Scientist: The target is an adenylyltransferase/cytidyltransferase family protein from an unclassified Desulfovibrio: MRIAMYPGTFDPLTNGHLSLIRRGCEVFDQIIVAVADNTPKRPLFSHEERVNMAREALKDEPRACVEPFSGLTVEYAAQRGAC

The starting antibody Fv, with its heavy (HC) and light (LC) chains each numbered sequentially, is: VH: QVQLQESGPGLVKPSETLSLTCTVSGGSISNGIYEWGWIRQPPGKGLEWIGSISADGSTDYNPSLKSRVTISVDTSKNQFSLKMNSMTAADTAVYYCARAVLIIFDDPRLLVQAYFAYWGQGTLVTVSS VL: QSALTQPPSVSGAPGQRVAISCTGSSANIGAGYSVHWYQQLPRTAPKLLIYGSDQRHSGVPDRFSGSQSGTSASLVITGLQPEDEADYFCQSTDSSTGAPVFGTGTKVTVL

Structure prediction before any mutation:
Amino acid sequence: MRIAMYPGTFDPLTNGHLSLIRRGCEVFDQIIVAVADNTPKRPLFSHEERVNMAREALKDEPRACVEPFSGLTVEYAAQRGAC
Amino acid sequence: QVQLQESGPGLVKPSETLSLTCTVSGGSISNGIYEWGWIRQPPGKGLEWIGSISADGSTDYNPSLKSRVTISVDTSKNQFSLKMNSMTAADTAVYYCARAVLIIFDDPRLLVQAYFAYWGQGTLVTVSS
Amino acid sequence: QSALTQPPSVSGAPGQRVAISCTGSSANIGAGYSVHWYQQLPRTAPKLLIYGSDQRHSGVPDRFSGSQSGTSASLVITGLQPEDEADYFCQSTDSSTGAPVFGTGTKVTVL
Repeated sequence: MRIAMYPGTFDPLTNGHLSLIRRGCEVFDQIIVAVADNTPKRPLFSHEERVNMAREALKDEPRACVEPFSGLTVEYAAQRGAC
Repeated sequence: QVQLQESGPGLVKPSETLSLTCTVSGGSISNGIYEWGWIRQPPGKGLEWIGSISADGSTDYNPSLKSRVTISVDTSKNQFSLKMNSMTAADTAVYYCARAVLIIFDDPRLLVQAYFAYWGQGTLVTVSS
Repeated sequence: QSALTQPPSVSGAPGQRVAISCTGSSANIGAGYSVHWYQQLPRTAPKLLIYGSDQRHSGVPDRFSGSQSGTSASLVITGLQPEDEADYFCQSTDSSTGAPVFGTGTKVTVL
């Protein structure tokens, strides 16, 4: 089982992001979509809103998981997100 | 906390085979999120990636070394290993094992890449007659 | 050539700013691959500083920053400290093989 991380702000997750995630799922068994809490720019949506919107957008893609990460590292999200 | 520790002989004769083992503790090598790599550094010089292995045994090797390198994994012992044939003086280096994360960034080309967040302490291997 | 080119050494006084270049080609950084940075203190293993060209690893002070443009990348250390005296390596990816490739290394000396 091979898993890749995809970190980003996702404010919100776009069709371009979805296309990349689906293509990644053809190469990896799973993609962990890691939603950043801390960004250099003020986001349009809260961290929780961005996570929820990403999960809704990916509800029909079982090879993708959405996990938050907050201030620590994307590796922490990876450890939590092996869905 | 995950820890990696290299073990094996510090002295190898020319033309012989190097055999090193990396023991992983504080975490499971079976975790599909990570890949496991070998990287070496000749004294006073830079770093060279040798190869990597995933938990399922899939390998990827530096093309310049591929003909004489074998990396293997033993998930029951939580270890992965390096064998390198036909050692020469040019292979004298500190050998590191390391844990890699596979990552993509927001780019339509789907550029898969790895970085190495955790490293073993390294073991010096000298090739001398 | 698979190695990324770095200056052999840079130096600065405490409190100053130093910058380390990492020069690649169209076959790696110029193909869109990120640059990761490692610090190696004397007689120790490398330690991740920056991943994805500009993201600091957990516990890395914000006086370390990274950037990428074209076929090159840069690591900047502001407020230089005596403990920053170390070797620094960049790393990218070769587009033809997918293999990690490291830079030649830069020794930072604190005067």

Colleague: All structures and binding effects here are computed predictions rather than measurements.

Scientist: What happens with HC G32L and L102G together?

Colleague: That mutant is predicted to bind more weakly, so the starting design stays. HC Leu32 touches target Ile3 but lacks the backbone hydrogen bond glycine made there. HC Gly102 keeps its backbone bond to target Met5, yet has no side chain to cover target Phe28. Either loss could be responsible.

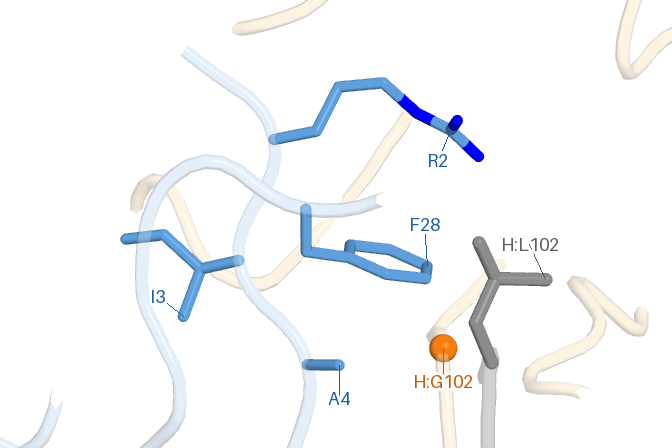
HC L102G near target Arg2, Ile3, Ala4 and Phe28, with the old side chain gray, the new one orange and target residues blue. Only one of the repeated predictions is pictured each time, with dashes for its possible hydrogen bonds; the text follows the consensus of the predictions, so the two can differ.

Scientist: How about HC G32S with Y115T?

Colleague: The pair is predicted to bind more tightly and becomes the best design so far. HC Ser32 only grazes target Ile3, while HC Thr115 trades tyrosine's hydrogen bond to target Glu75 for contact with target Leu72. The binder repositions, letting HC Tyr34 and Arg99 hydrogen-bond to the target backbone at Val74 and Leu72. That new fit may explain the gain, though neither substitution can be credited alone.

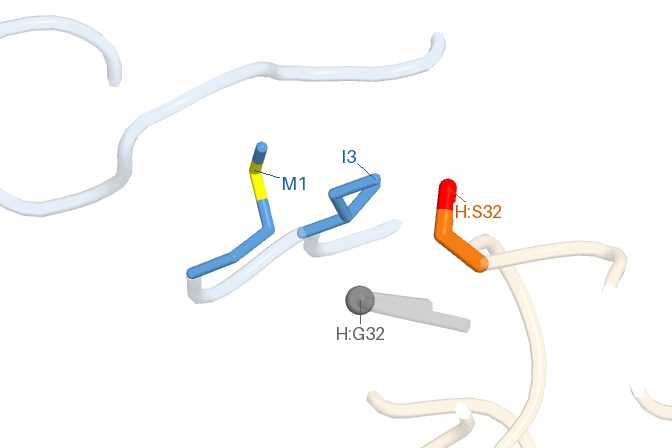
HC G32S beside target Met1 and Ile3.

Scientist: Building on that, what do HC R99K and L110F do?

Colleague: They are predicted to make it bind much more weakly, and are dropped. HC Lys99 forms a salt bridge with target Glu75 but gives up arginine's hydrogen bonds to target Thr73 and the Leu72 backbone. In CDR-H3, Phe110 stays against the target helix at Leu20 and Gly24, swapping Arg23 for Val27. The lost bonds or the bulkier ring could be behind the penalty.

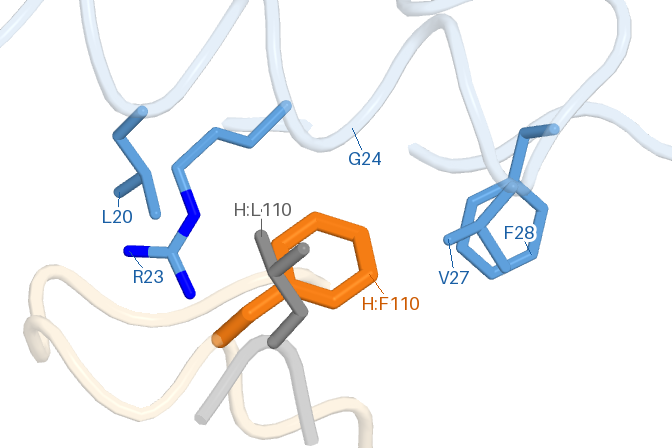
HC L110F among target Leu20, Arg23, Gly24, Val27 and Phe28.

Scientist: And HC L110W on its own?

Colleague: It is predicted to bind more weakly than the best design so far, so leucine stays. Tryptophan reaches target Ile21 and leaves target Arg23, and HC Arg99 loses its bond to the target Leu72 backbone. Gly24 offers a hollow on the target helix, but a double ring may be too large to settle there without disturbing other contacts.

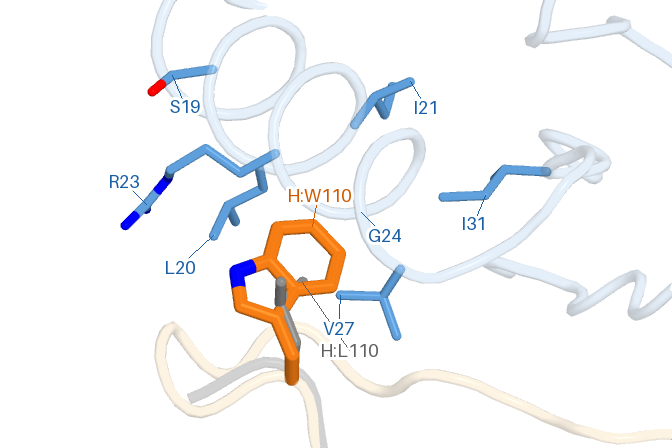
HC L110W near target Leu20, Ile21, Arg23 and Gly24.

Scientist: What about HC D106L?

Colleague: This mutant is predicted to bind far more weakly and is set aside. HC Asp106 hydrogen-bonds to target Tyr6. Leucine touches Tyr6 and target Leu20 but cannot make that bond, and HC Leu110 loses its own contact with Leu20. I infer that this position suits a polar side chain.

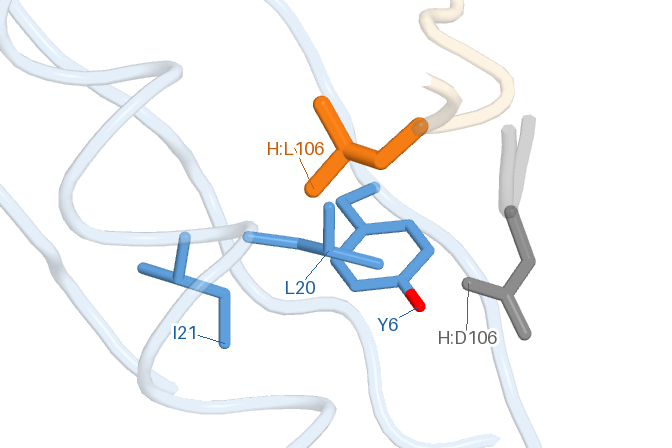
HC D106L beside target Tyr6, Leu20 and Ile21.

Scientist: Suppose we combine HC L110I and A117V.

Colleague: Predicted binding is about the same, and neither is kept. HC Ile110 meets target Leu20, Arg23 and Gly24 just as leucine does, consistent with their similar size. HC Val117 loses alanine's contact with target Leu72, and the binder shifts, shedding hydrogen bonds to the target backbone at Leu72 and Val74. Those bonds appear dispensable here.

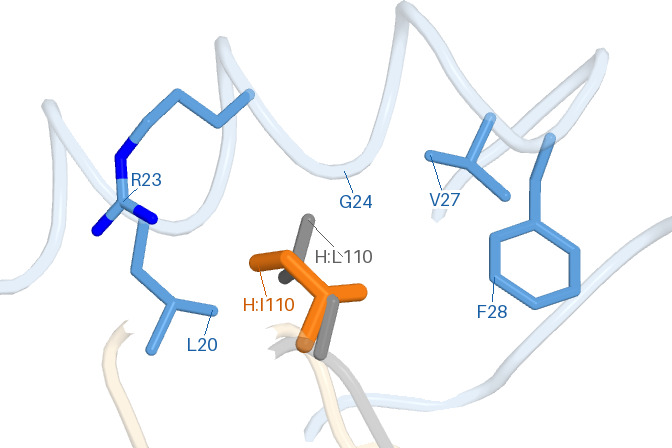
HC L110I near target Leu20, Arg23 and Gly24.

Scientist: What does HC V101I do?

Colleague: It leaves predicted binding essentially unchanged, so valine remains. Both branched, nonpolar side chains rest against target Met5. HC Ile33 picks up a contact with target Ile3, with no evident benefit.

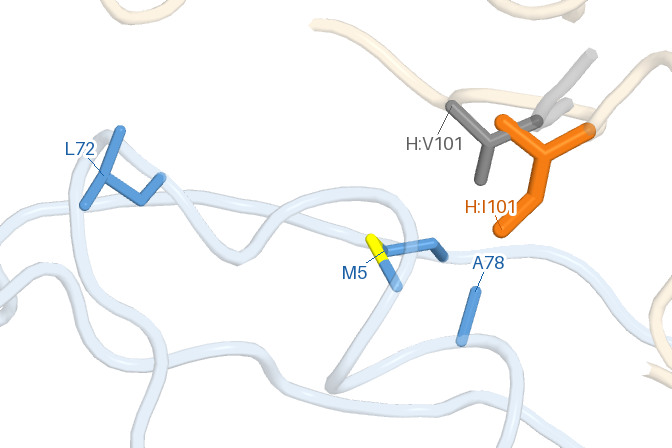
HC V101I near target Met5, Leu72 and Ala78.

Scientist: How does HC P108T with T115I fare?

Colleague: It is predicted to bind more tightly, making it the best design so far. HC Thr108 preserves proline's backbone hydrogen bond to target Arg23, while HC Ile115 leaves target Leu72 and finds no steady partner. In the shifted pose, HC Glu35 forms a salt bridge with target Arg2, HC Ser32 meets target Ile3 and HC Tyr34 meets target Ala78, though HC Arg99 loses its hydrogen bonds. The benefit may be indirect, through loop shape, and could come from either substitution.

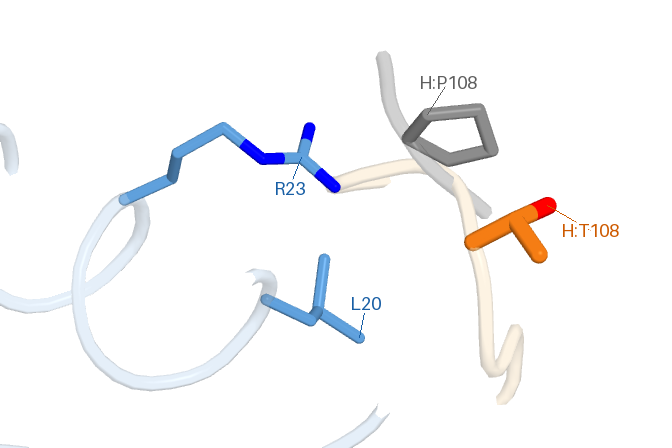
HC P108T beside target Leu20 and Arg23.

Scientist: From there, what about HC N31P and I104Y?

Colleague: The prediction hardly moves, and they are left out. HC Pro31 brushes target Tyr76, where asparagine had no steady contact. HC Tyr104 retains the backbone bond to target Met5 and contact with Tyr6, adds target Ala4, Leu20 and Ile31, and hydrogen-bonds to the Leu20 backbone. Meanwhile HC Asp107 lets go of target His17 and cedes its Tyr6 bond to HC Asp106. Gains and losses may cancel.

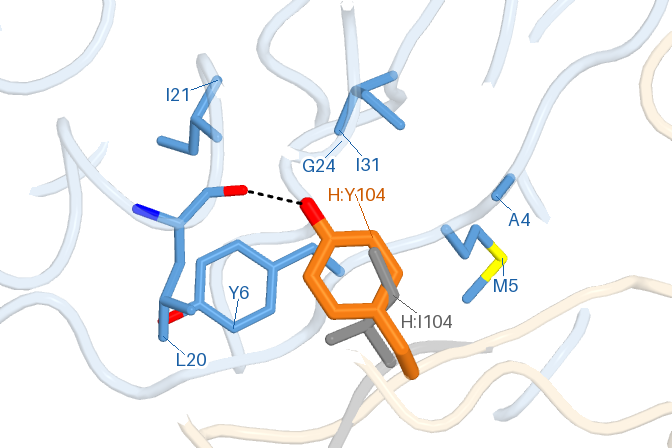
HC I104Y among target Ala4, Met5, Tyr6, Leu20 and Ile31.

Scientist: And HC S32V with D56E?

Colleague: That combination is predicted to bind more weakly, so it goes no further. HC Val32 touches target Met1 and Ile3 as serine does. In CDR-H2, the longer Glu56 keeps the hydrogen bond to the Met1 backbone and lies against that residue. These contacts don't explain the drop, though losses elsewhere might: HC Tyr34 leaves target Ala78, and HC Asp107 leaves target His17.

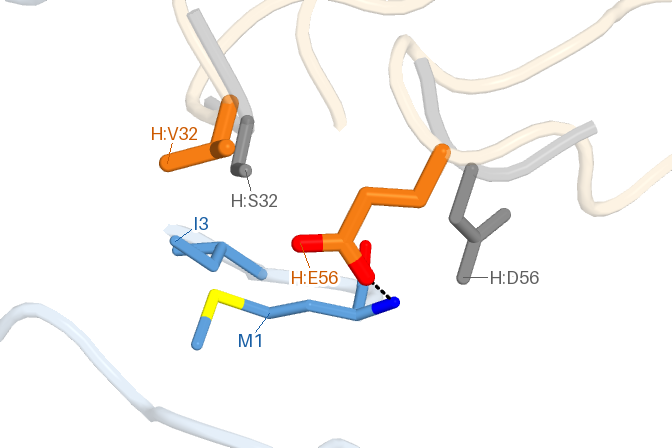
HC S32V and D56E near target Met1 and Ile3.

Scientist: What comes of HC I104P with L110G?

Colleague: The mutant is predicted to bind much more weakly and is discarded. The modelling finds no reliable bound arrangement, so I can only reason from the old contacts. HC Ile104 makes a backbone hydrogen bond with Met5 in a target strand, and proline lacks the amide hydrogen that strand pairing uses. Glycine removes the HC side chain covering target Leu20, Gly24 and Val27. Either could be damaging.

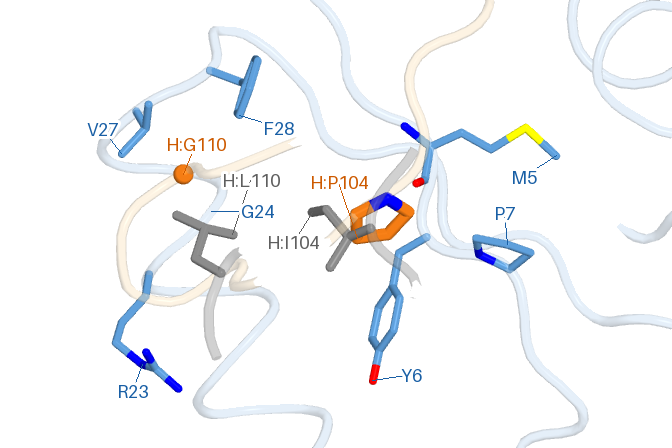
HC I104P and L110G laid onto the earlier design's pose, near target Met5, Tyr6, Gly24 and Val27.

Scientist: What does HC V101I do in the current background?

Colleague: Binding is predicted to stay about level, and valine is retained. In this pose it touches target Val74, and isoleucine extends to target Ala77 as well. That extra nonpolar contact seems to add little.

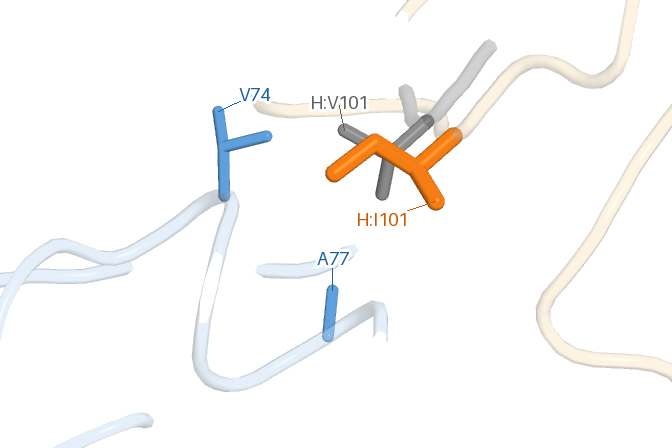
HC V101I beside target Val74 and Ala77.

Scientist: How about HC D56Y and D107F?

Colleague: Together they are predicted to bind far more weakly, so both aspartates stay. HC Tyr56 touches target Met1 without the hydrogen bond to its backbone. HC Phe107 gives up the bond to target Tyr6 and contact with His17, lying instead against target Tyr6, Leu20 and Ile31. The binder shifts, and HC Leu102 comes off target Phe28. Aromatic bulk apparently fails to replace the polar contacts, although the blame can't be divided.

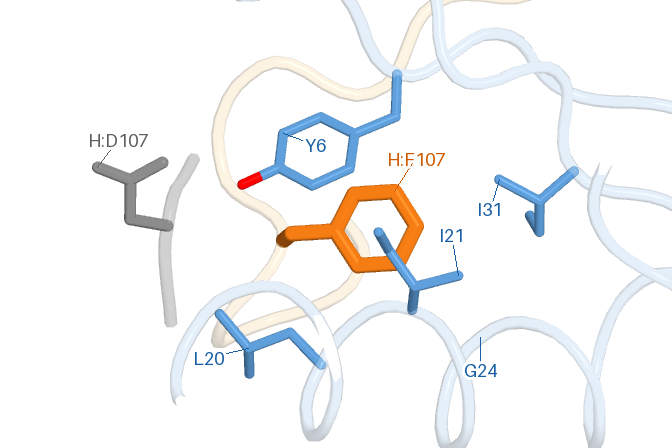
HC D107F, with the old binder laid onto the new pose, near target Tyr6, Leu20 and Ile31.

Scientist: What about HC D106N alone?

Colleague: It is predicted to bind more tightly and is now the best design so far. Both aspartate and asparagine only skim target Tyr6 and Leu20 here, so the contacts don't explain the gain. Perhaps removing a negative charge beside HC Asp107 helps. Leucine also removed that charge, in an earlier background, and fared badly, so staying polar may matter too.

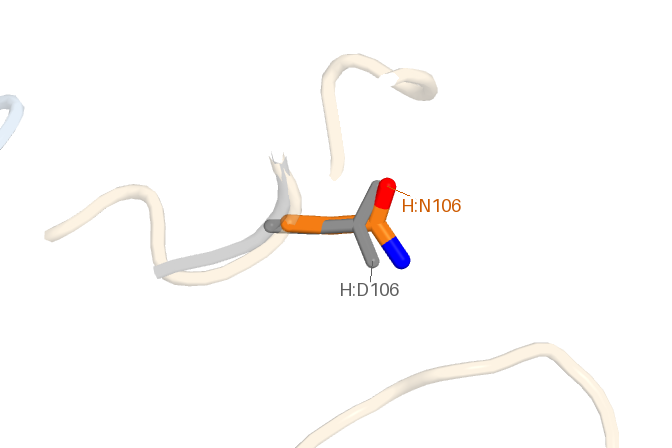
HC D106N, with no target residue close enough to be drawn.

Scientist: With that in place, what do HC G26D and L110R do?

Colleague: This mutant is predicted to bind much more weakly and is not kept. HC position 26 has no steady target contact either way. HC Arg110 abandons target Gly24 and Val27 for Leu20 and Arg23, bringing positive charges together, and HC Asp107 loses its bond to target Tyr6. Repulsion is a plausible cause, though replacing the glycine could also alter CDR-H1's shape.

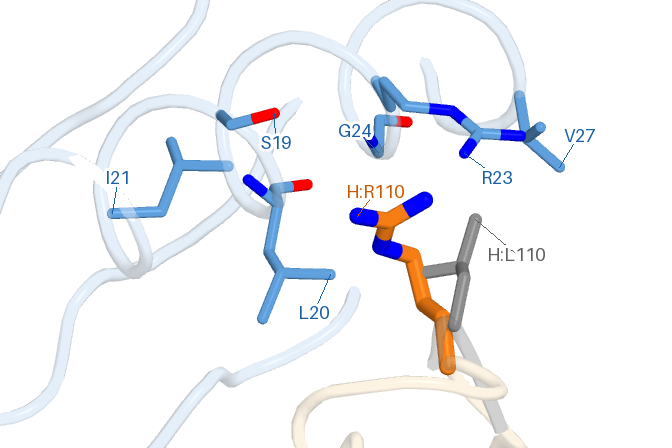
HC L110R near target Leu20, Arg23, Gly24 and Val27.

Scientist: And HC S32T with T108I?

Colleague: There is no real change in predicted binding, and neither is adopted. HC Thr32 holds on to target Met1 but loses Ile3. HC Ile108 keeps the hydrogen bond to target Arg23, which comes from the binder's backbone and so can survive a change of side chain.

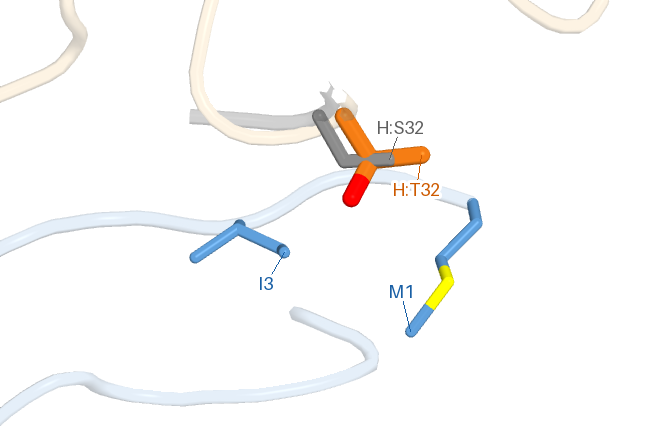
HC S32T beside target Met1 and Ile3.

Scientist: What does HC V101I give alongside HC Asn106?

Colleague: It is predicted to bind about as tightly as before, so valine stays. Valine has no steady contact here, whereas isoleucine reaches target Met5, Val74 and Glu75. Again, touching more of the target brings no predicted advantage.

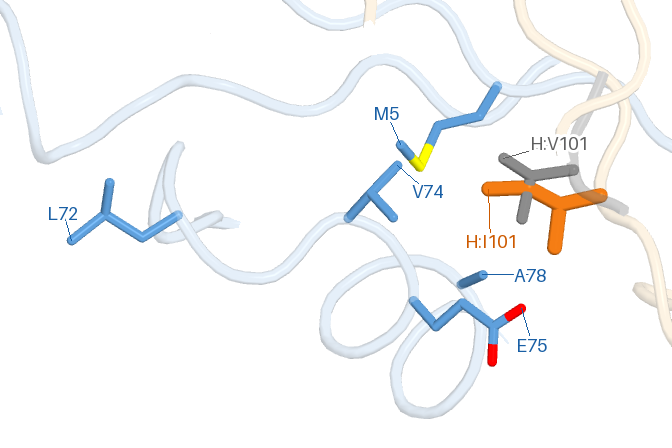
HC V101I among target Met5, Val74 and Glu75.

Scientist: Which design comes out best overall?

Colleague: The one carrying HC G32S, D106N, P108T and Y115I, the last by way of threonine. It is predicted to bind much more tightly than the starting design, with a confidently modelled interface. Its sequence is: VH: QVQLQESGPGLVKPSETLSLTCTVSGGSISNSIYEWGWIRQPPGKGLEWIGSISADGSTDYNPSLKSRVTISVDTSKNQFSLKMNSMTAADTAVYYCARAVLIIFNDTRLLVQAIFAYWGQGTLVTVSS VL: QSALTQPPSVSGAPGQRVAISCTGSSANIGAGYSVHWYQQLPRTAPKLLIYGSDQRHSGVPDRFSGSQSGTSASLVITGLQPEDEADYFCQSTDSSTGAPVFGTGTKVTVL

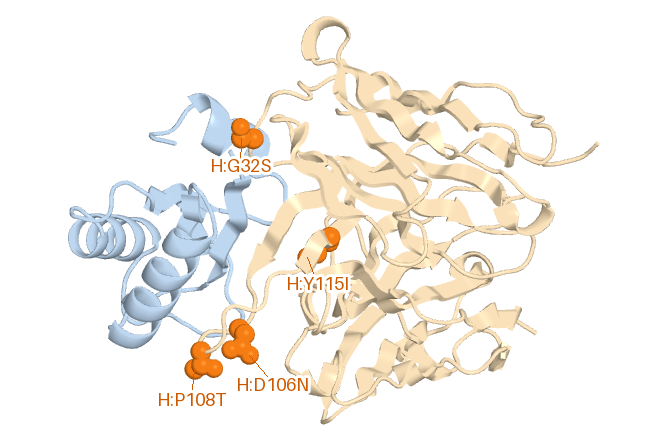
The whole final complex, with the target pale blue, the binder pale orange and side chains that differ from the start as orange spheres.

Scientist: So what does this target want from a binder?

Colleague: The predictions favor a CDR-H3 that pairs with the target strand at Met5 through the backbones of HC Leu102 and Ile104. Nonpolar side chains surround that pairing: HC Leu102 and Val112 cover target Phe28, HC Ile103 meets target Pro7, and HC Ile104 meets target Tyr6. HC position 110 suits a medium aliphatic residue, leucine or isoleucine, against the target helix around Gly24.

They also favor polar residues at specific spots: neutral asparagine at HC 106, HC Asp107 bonding to target Tyr6, HC Asp56 bonding to the target Met1 backbone, and HC Glu35 opposite target Arg2. The better designs have small, polar serine at HC 32, while LC Tyr51 and His57 cover target Leu72. HC 101 and 108 appear tolerant.

The clearest things to avoid are leucine at HC 106 and tryptophan at HC 110. Paired substitutions also warn, less directly, against positive charge near target Arg23, proline at HC 104, glycine at HC 102 or 110, and aromatics replacing HC Asp56 and Asp107.